Nanobody replacements against a bacterial HNH endonuclease

Target, HNH endonuclease: MPRTKKPLTKSQLGKKLDEAWSLAVKIRAGYKCEVCGKMDTLNSHHIVGRRNRMVRWDLRNGVCVCVKHHKFGIESFHEDPLWAKEWLEDKRWEDYAYLYMAKNQIKKWTLEDMEEQLAKLKKIIDNNLCEGYS

Starting nanobody (VHH): QVQLQESGGGLVQAGGSLRLSCAASGTIFSRIGLGWYRQAPGKERELVASINSRGSTVYADSVKGRFTISRDNAKNTVYLQMNSLKPEDTAVYYCAVIGLSGESPFGTEDYWGQGTQVTVSS

The predicted pose of the binder on its target:
């Protein structure tokens, strides 16, 4: 823990949130692609694009995927939206129904909101590191 | 073009029941999910209940045990049975189609009903 008391800016907190969110998505997935179980070259994909600040740092908006299922061709989130829709409906229905609504909402993040979210994400990360499980 | 028509809202005393209906047309009903969402004055819209094309359901914690979502694929209709209504259930209730394909996993356009008012008096 740093000994400085200088508050972080929104830009600095946003970067920390991006990093914590990405890591928490992978940890929740057990460091496996949620589509195929592959364990290497994993990406944390935003189901609703990262420009949407309502859900940018929401774990319900993340899926951990390998390069194939992230970016390339058939059965990729980037290039196969019909497949992505079917996968979400089959595997992540609760999150999908929530995101359908939330993607149209606007959240103005205060510094307190950002710090609270970061603490939630870090708790998920630290609990898994301390226990030695994925 | 997808169209949604809600019905069944109204004024009811606390403890009462209402059944909302949402009829969908312009799509293959058996291939879509549907959800009921609500918005009270001054509050964000929230998910109340949803049912996917395979019949899996999700409920908000605040309505579990009181509300039941169901679908009738022969009538292209989704229902929300609301029992043991409370004043905090007062809101405009919206039906939405979830899972139309398009350029994104959420489709090209959002398809929401016009909303039906539910008012629960004490």

The site was a mostly helical stretch of the target from P81 to Q105, together with loop residues I47 and V48. It offered acidic side chains (E89, D90, E94) beside a largely hydrophobic surface (W93, Y96, A97, Y100, M101), which the binder met with CDR2, CDR3 and its framework. Residues are numbered sequentially along each chain, not by an antibody scheme. Every structure was predicted and every binding outcome inferred from those predictions; nothing was measured.

Trial 1 combined G33S, S53K and F106Q in the binder. G33 had grazed target E89 and W93, S53 had hydrogen-bonded to E89, and F106 had nestled among target I47, V48, Y96, L99, Y100 and K103. Predicted affinity decreased, and no reliable pose emerged. A polar glutamine probably suited that greasy pocket poorly, though its effect was not isolated.

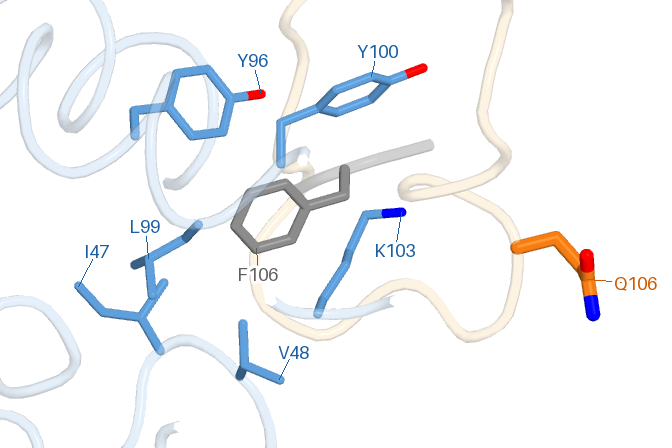
F106Q overlaid on the parent pose, with the old side chain gray, the new one orange, and target I47, V48, Y96, L99, Y100 and K103 blue. Throughout, dashed lines are the polar contacts of just the one model drawn; some don't hold up in repeat predictions, and the text doesn't count them.

Trial 2 combined G33M, N52T and P105I. Binder G33 had made only glancing contact, N52 had hydrogen-bonded to the target E89 backbone, and P105 had rested on target A84, K85 and L88. The predicted effect was strongly negative. The binder could not be placed with confidence, and the three contributions could not be separated.

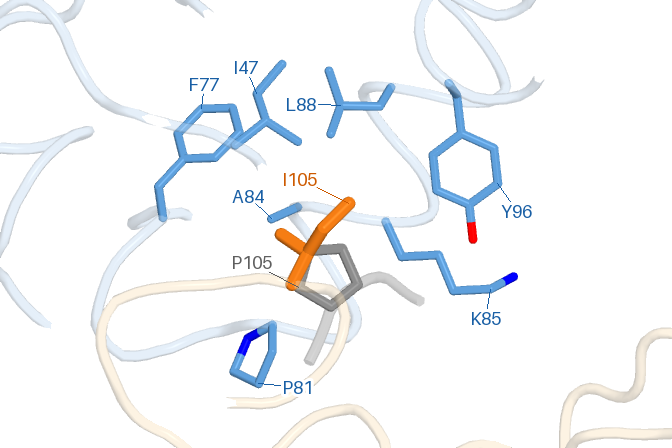
P105I with target P81, A84, K85, L88 and Y96.

Trial 3 made N52T alone. Besides its hydrogen bond, this CDR2 asparagine had lain against target E89 and W93. Predicted affinity was much lower, with no dependable pose. Threonine is shorter and branched, and may have been unable to reach the target backbone. This replacement could by itself have accounted for trial 2.

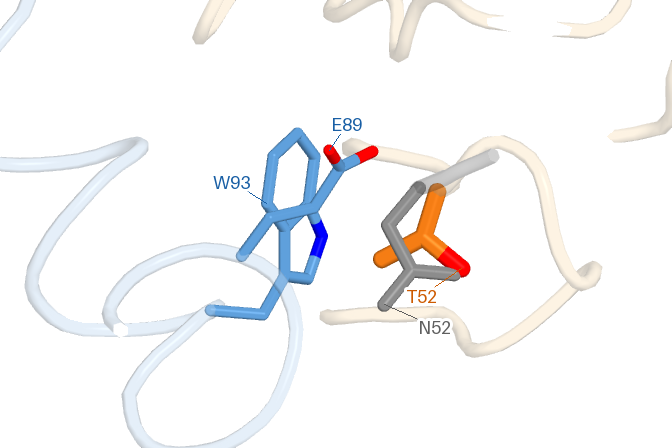
N52T overlaid on the parent pose, beside target E89 and W93.

Trial 4 made P105F in CDR3, where proline had touched target A84, K85 and L88 and bonded through its backbone to target Y96. This was predicted to impair binding severely. The pose was uncertain; phenylalanine may have been too bulky, and it lacked proline's restraint on the loop.

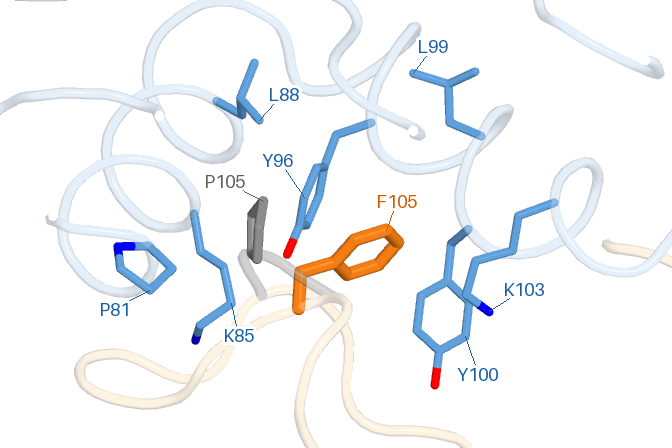
P105F with target K85, L88, Y96, L99 and Y100.

Trial 5 made I51T at a CDR2 residue that only brushed target W93. Predicted affinity was essentially unchanged, and the parent sequence was kept. Threonine made the same marginal contact, suggesting that this side chain contributed little.

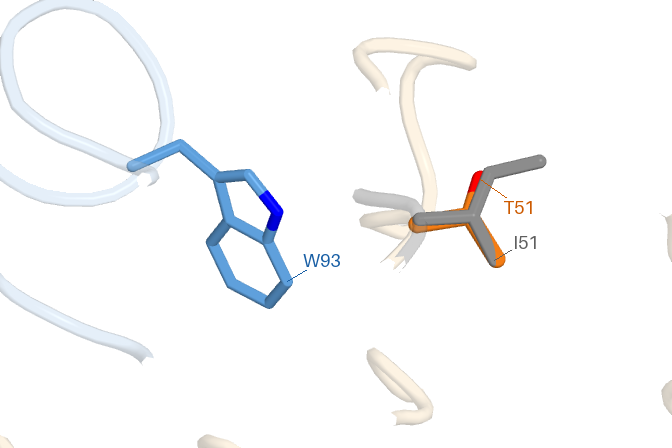
I51T near target W93.

Trial 6 made P105G, removing the ring that had met target A84, K85 and L88. The predicted effect was negative, and no convincing complex formed in the model. Glycine presumably gave up packing while making the loop more flexible.

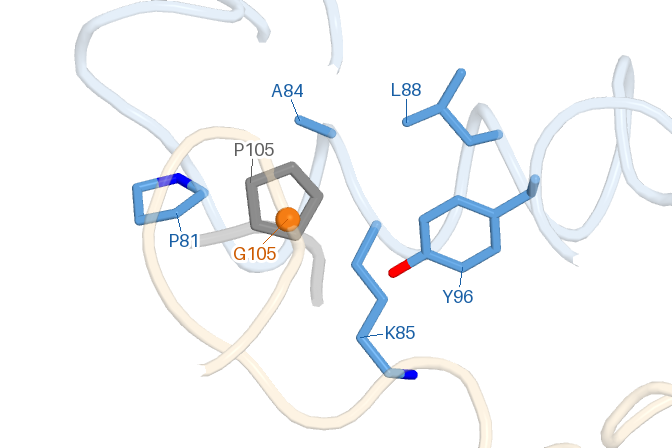
P105G with target P81, A84, K85, L88 and Y96.

Trial 7 made G102S in CDR3, where glycine had skimmed target P81. Predicted affinity increased, and the variant became the parent sequence. Serine only grazed target P81 and L82, but binder P105 gained packing against target Y96. The benefit may therefore have been indirect, with a less flexible residue settling the loop.

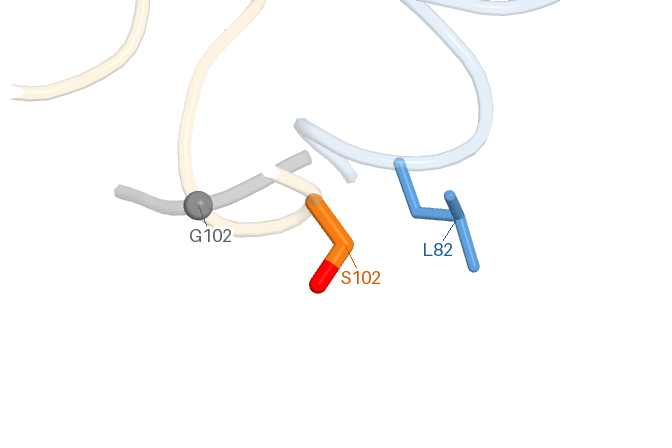
G102S near target L82.

Trial 8 made P105L, at a proline that now contacted target A84, K85, L88 and Y96. Predicted affinity was lower. Leucine kept those contacts and reached target I47, while binder L47 lost target A97. The larger side chain may have shifted the binder at the framework's expense.

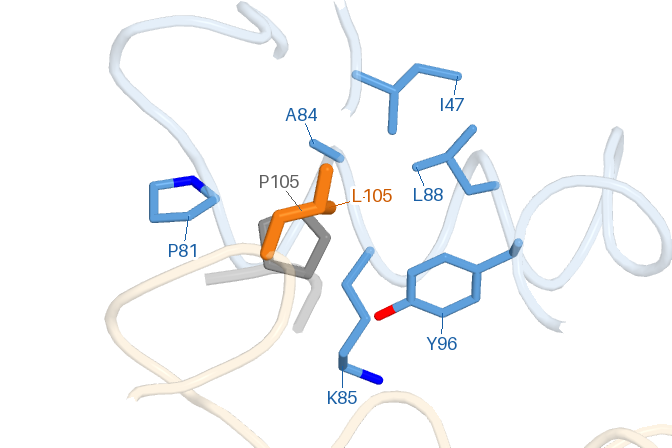
P105L with target I47, A84, K85, L88 and Y96.

Trial 9 made S104P at a CDR3 serine that scarcely reached target P81. The replacement was predicted to impair binding greatly. No trustworthy pose was found; a second proline directly before binder P105 may have forced an unsuitable loop shape.

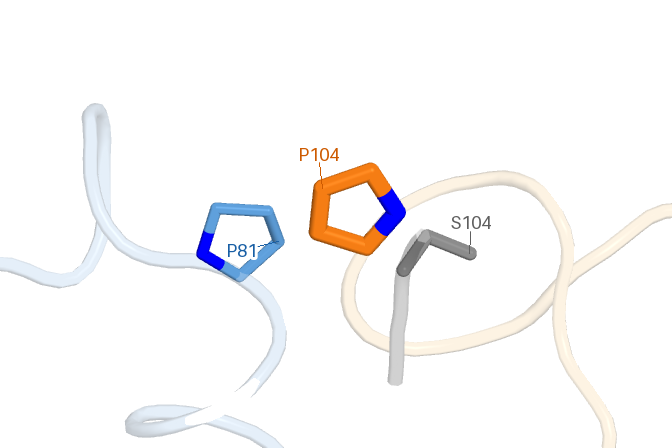
S104P near target P81.

Trial 10 made R54G in CDR2, where arginine had leaned on target D90 and formed a salt bridge with it. Predicted affinity decreased sharply. Glycine held no stable contact, binder V58 lost target W93, and binder P105 lost target A84. Removing a long, positive side chain from this acidic patch probably loosened the wider interface.

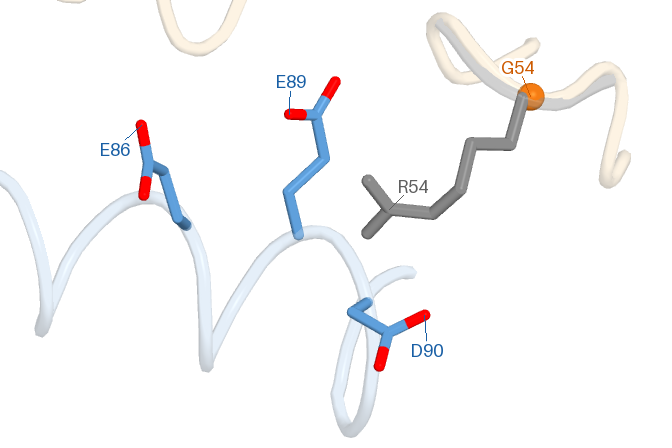
R54G with target E86, E89 and D90.

Trial 11 made V58H, at a CDR2 valine lying against target W93 and E94. The predicted effect was positive, and H58 joined S102 in the parent sequence. Histidine packed against E94 and hydrogen-bonded to it, and binder L47 gained contact with target Y98. A hydrogen-bond donor plausibly suited the carboxylate better than valine had.

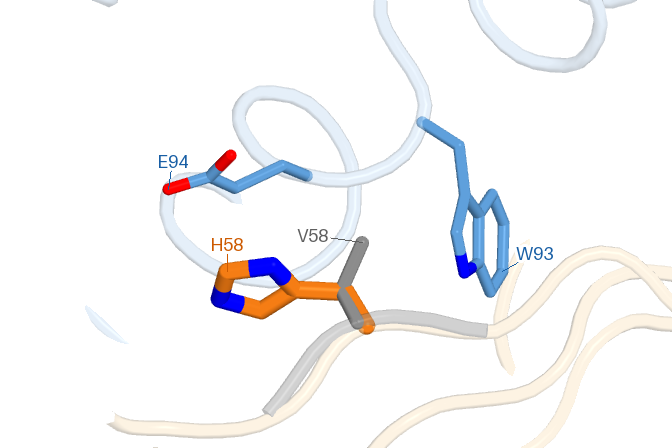
V58H with target W93 and E94.

Trial 12 made P105L in the new parent sequence, whose proline still touched target A84, K85, L88 and Y96. Predicted affinity decreased. Leucine reached target I47 and kept the backbone bond to Y96, but no longer packed against that tyrosine. Proline seemed to fit this version of the loop better.

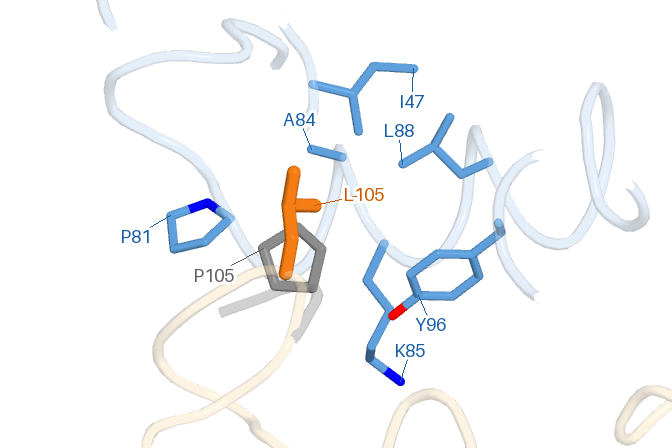
P105L among target I47, P81, A84, K85, L88 and Y96.

Trial 13 made S104P in the same parent sequence, where serine just grazed target P81. The predicted effect was strongly negative. The new proline pressed on target P81 and K85, but binder S53 lost its hydrogen bonds to target E89, and binder N52 lost its packing there. A local gain in CDR3 had apparently disturbed CDR2.

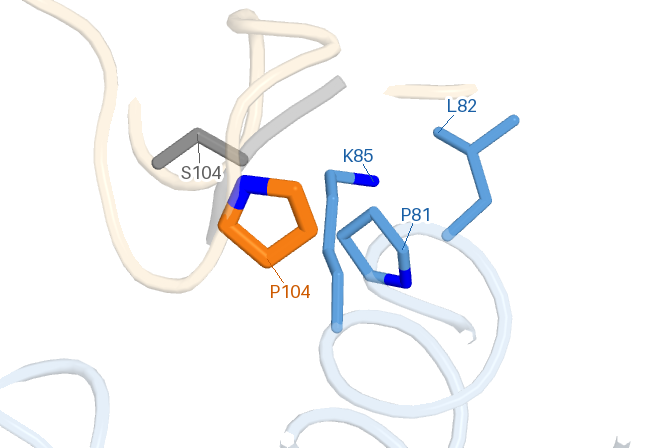
S104P with target P81, L82 and K85.

Trial 14 made A96V at the base of CDR3, where alanine had sat against target Y100. Predicted affinity was far lower. Valine made no lasting contact, binder Y37 lost its bond to the target A97 backbone, and binder R45 lost target M101 and Q105, although binder P105 gained target P81. There was probably too little room for a branched side chain.

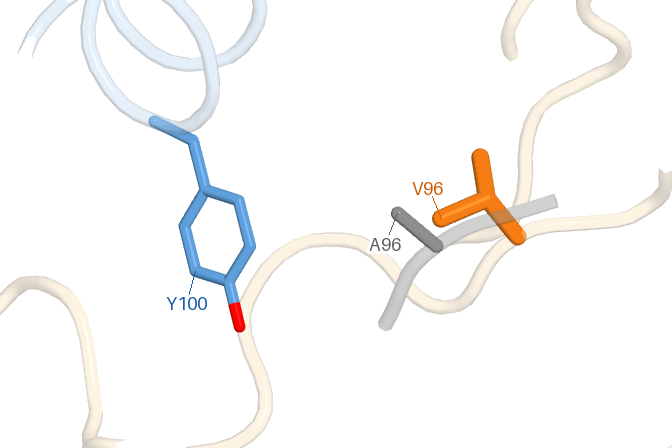
A96V beside target Y100.

Trial 15 made S102G, reverting a serine that lightly touched target L82. This was predicted to impair binding. Glycine skimmed target P81, and binder P105 lost its packing on target Y96. The result mirrored trial 7 and supported a role for serine in shaping the loop.

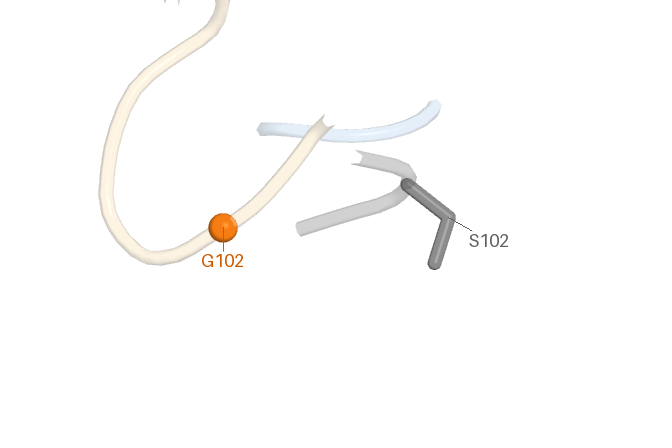
S102G, with the earlier binder overlaid on the new pose and no target residue near enough to draw.

Trial 16 combined H58A, S104P and P105L. Histidine had bonded to target E94, serine had grazed target P81, and proline had contacted target A84, K85, L88 and Y96. The combination was predicted to improve binding and became the parent sequence. Binder A58 still touched E94, and P104 rested on P81. Binder L105 packed against A84 and K85, kept the bond to Y96 and added a backbone-to-backbone hydrogen bond with P81. The backbone of binder L100 also bonded to K85, while binder Y37 lost its bond to target A97 and binder R45 lost target M101 and Q105.

S104P and P105L had each lowered predicted affinity twice when made alone. Together they moved the proline one place earlier, which may have preserved loop stiffness while aligning the backbone for new bonds. No variant separated that pair from H58A, so the credit remained with all three.

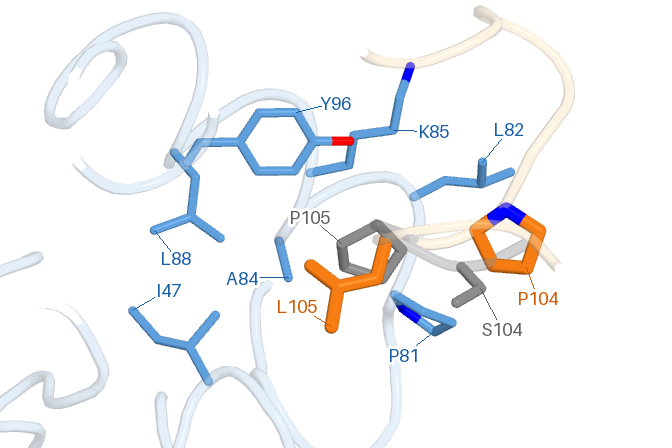
S104P and P105L with target P81, A84, K85, L88 and Y96.

Trial 17 combined R54Y, A58F and D110F. Arginine had touched target D90, alanine target E94, and aspartate had lain against target M101 while hydrogen-bonding to target N104. Predicted affinity decreased steeply. Binder Y54 and F58 kept the same neighbors, while F110 met target Y100 and M101 but lost the hydrogen bond. Binder R45 regained M101, and the binder E109 backbone bonded to Y100. Aromatic rings may have been poor partners for the acidic and polar groups, though no single replacement could be blamed.

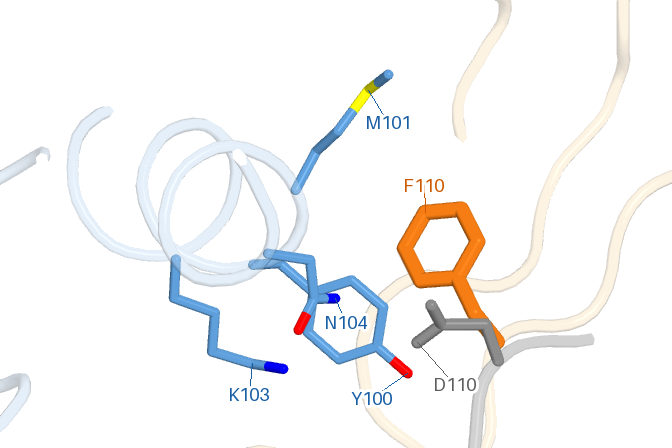
D110F with target Y100, M101, K103 and N104.

Trial 18 made N52M, where asparagine had bonded to the target E89 backbone and touched target W93. Predicted affinity was much lower, and the binder had no reliable placement. Methionine cannot donate that hydrogen bond, so this result and N52T together suggested that both the reach and the polarity of asparagine mattered.

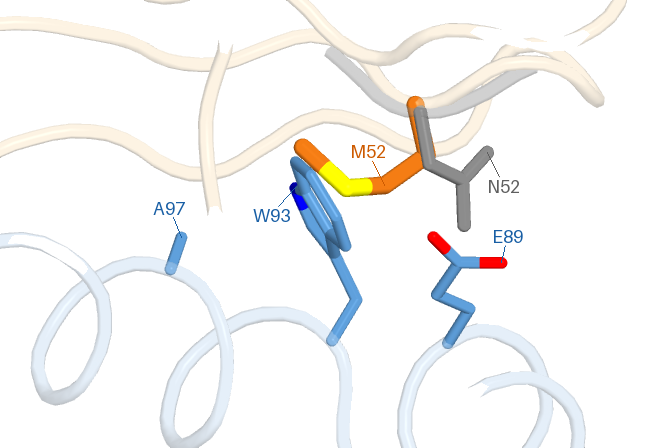
N52M overlaid on the parent pose, with target E89, W93 and A97.

The best design came from trial 16. It carried V58A, G102S, S104P and P105L relative to the start, with much higher predicted affinity and a confidently modelled interface.

Final nanobody: QVQLQESGGGLVQAGGSLRLSCAASGTIFSRIGLGWYRQAPGKERELVASINSRGSTAYADSVKGRFTISRDNAKNTVYLQMNSLKPEDTAVYYCAVIGLSSEPLFGTEDYWGQGTQVTVSS

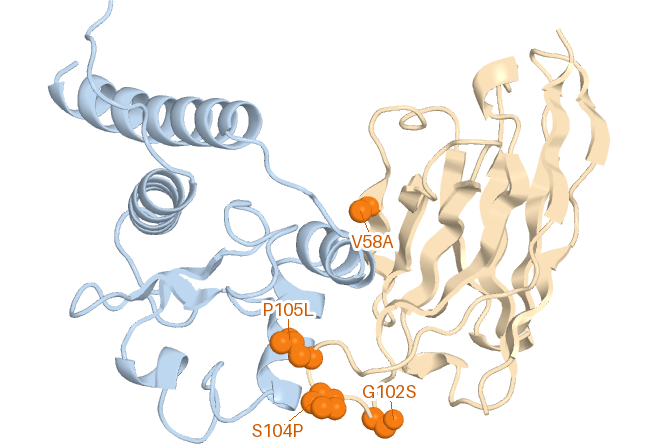
The final complex, with the target pale blue, the binder pale orange and the side chains that differ from the start as orange spheres.

Against this target, the predictions favored a hydrophobic center, with binder I98 on target W93, Y96, A97 and Y100, and binder F106 in the pocket by target I47, V48 and L99. Framework Y37, L47 and W112 covered target A97 and M101. None of these binder residues was varied alone, so their importance was inferred mainly from contacts. Around that center, the predictions favored binder N52 for the target E89 backbone, R54 facing target D90 and, less certainly, D110 for target N104. Binder position 58 accommodated histidine or, in combination, alanine.

In CDR3, the predictions favored a small alanine at 96, serine over glycine at 102, and a single proline across 104 and 105, best as P104 with L105 alongside A58. They argued against swapping N52 for threonine or methionine, stripping the side chain from 54, enlarging 96 to valine, and leaving positions 104 and 105 with two prolines or none.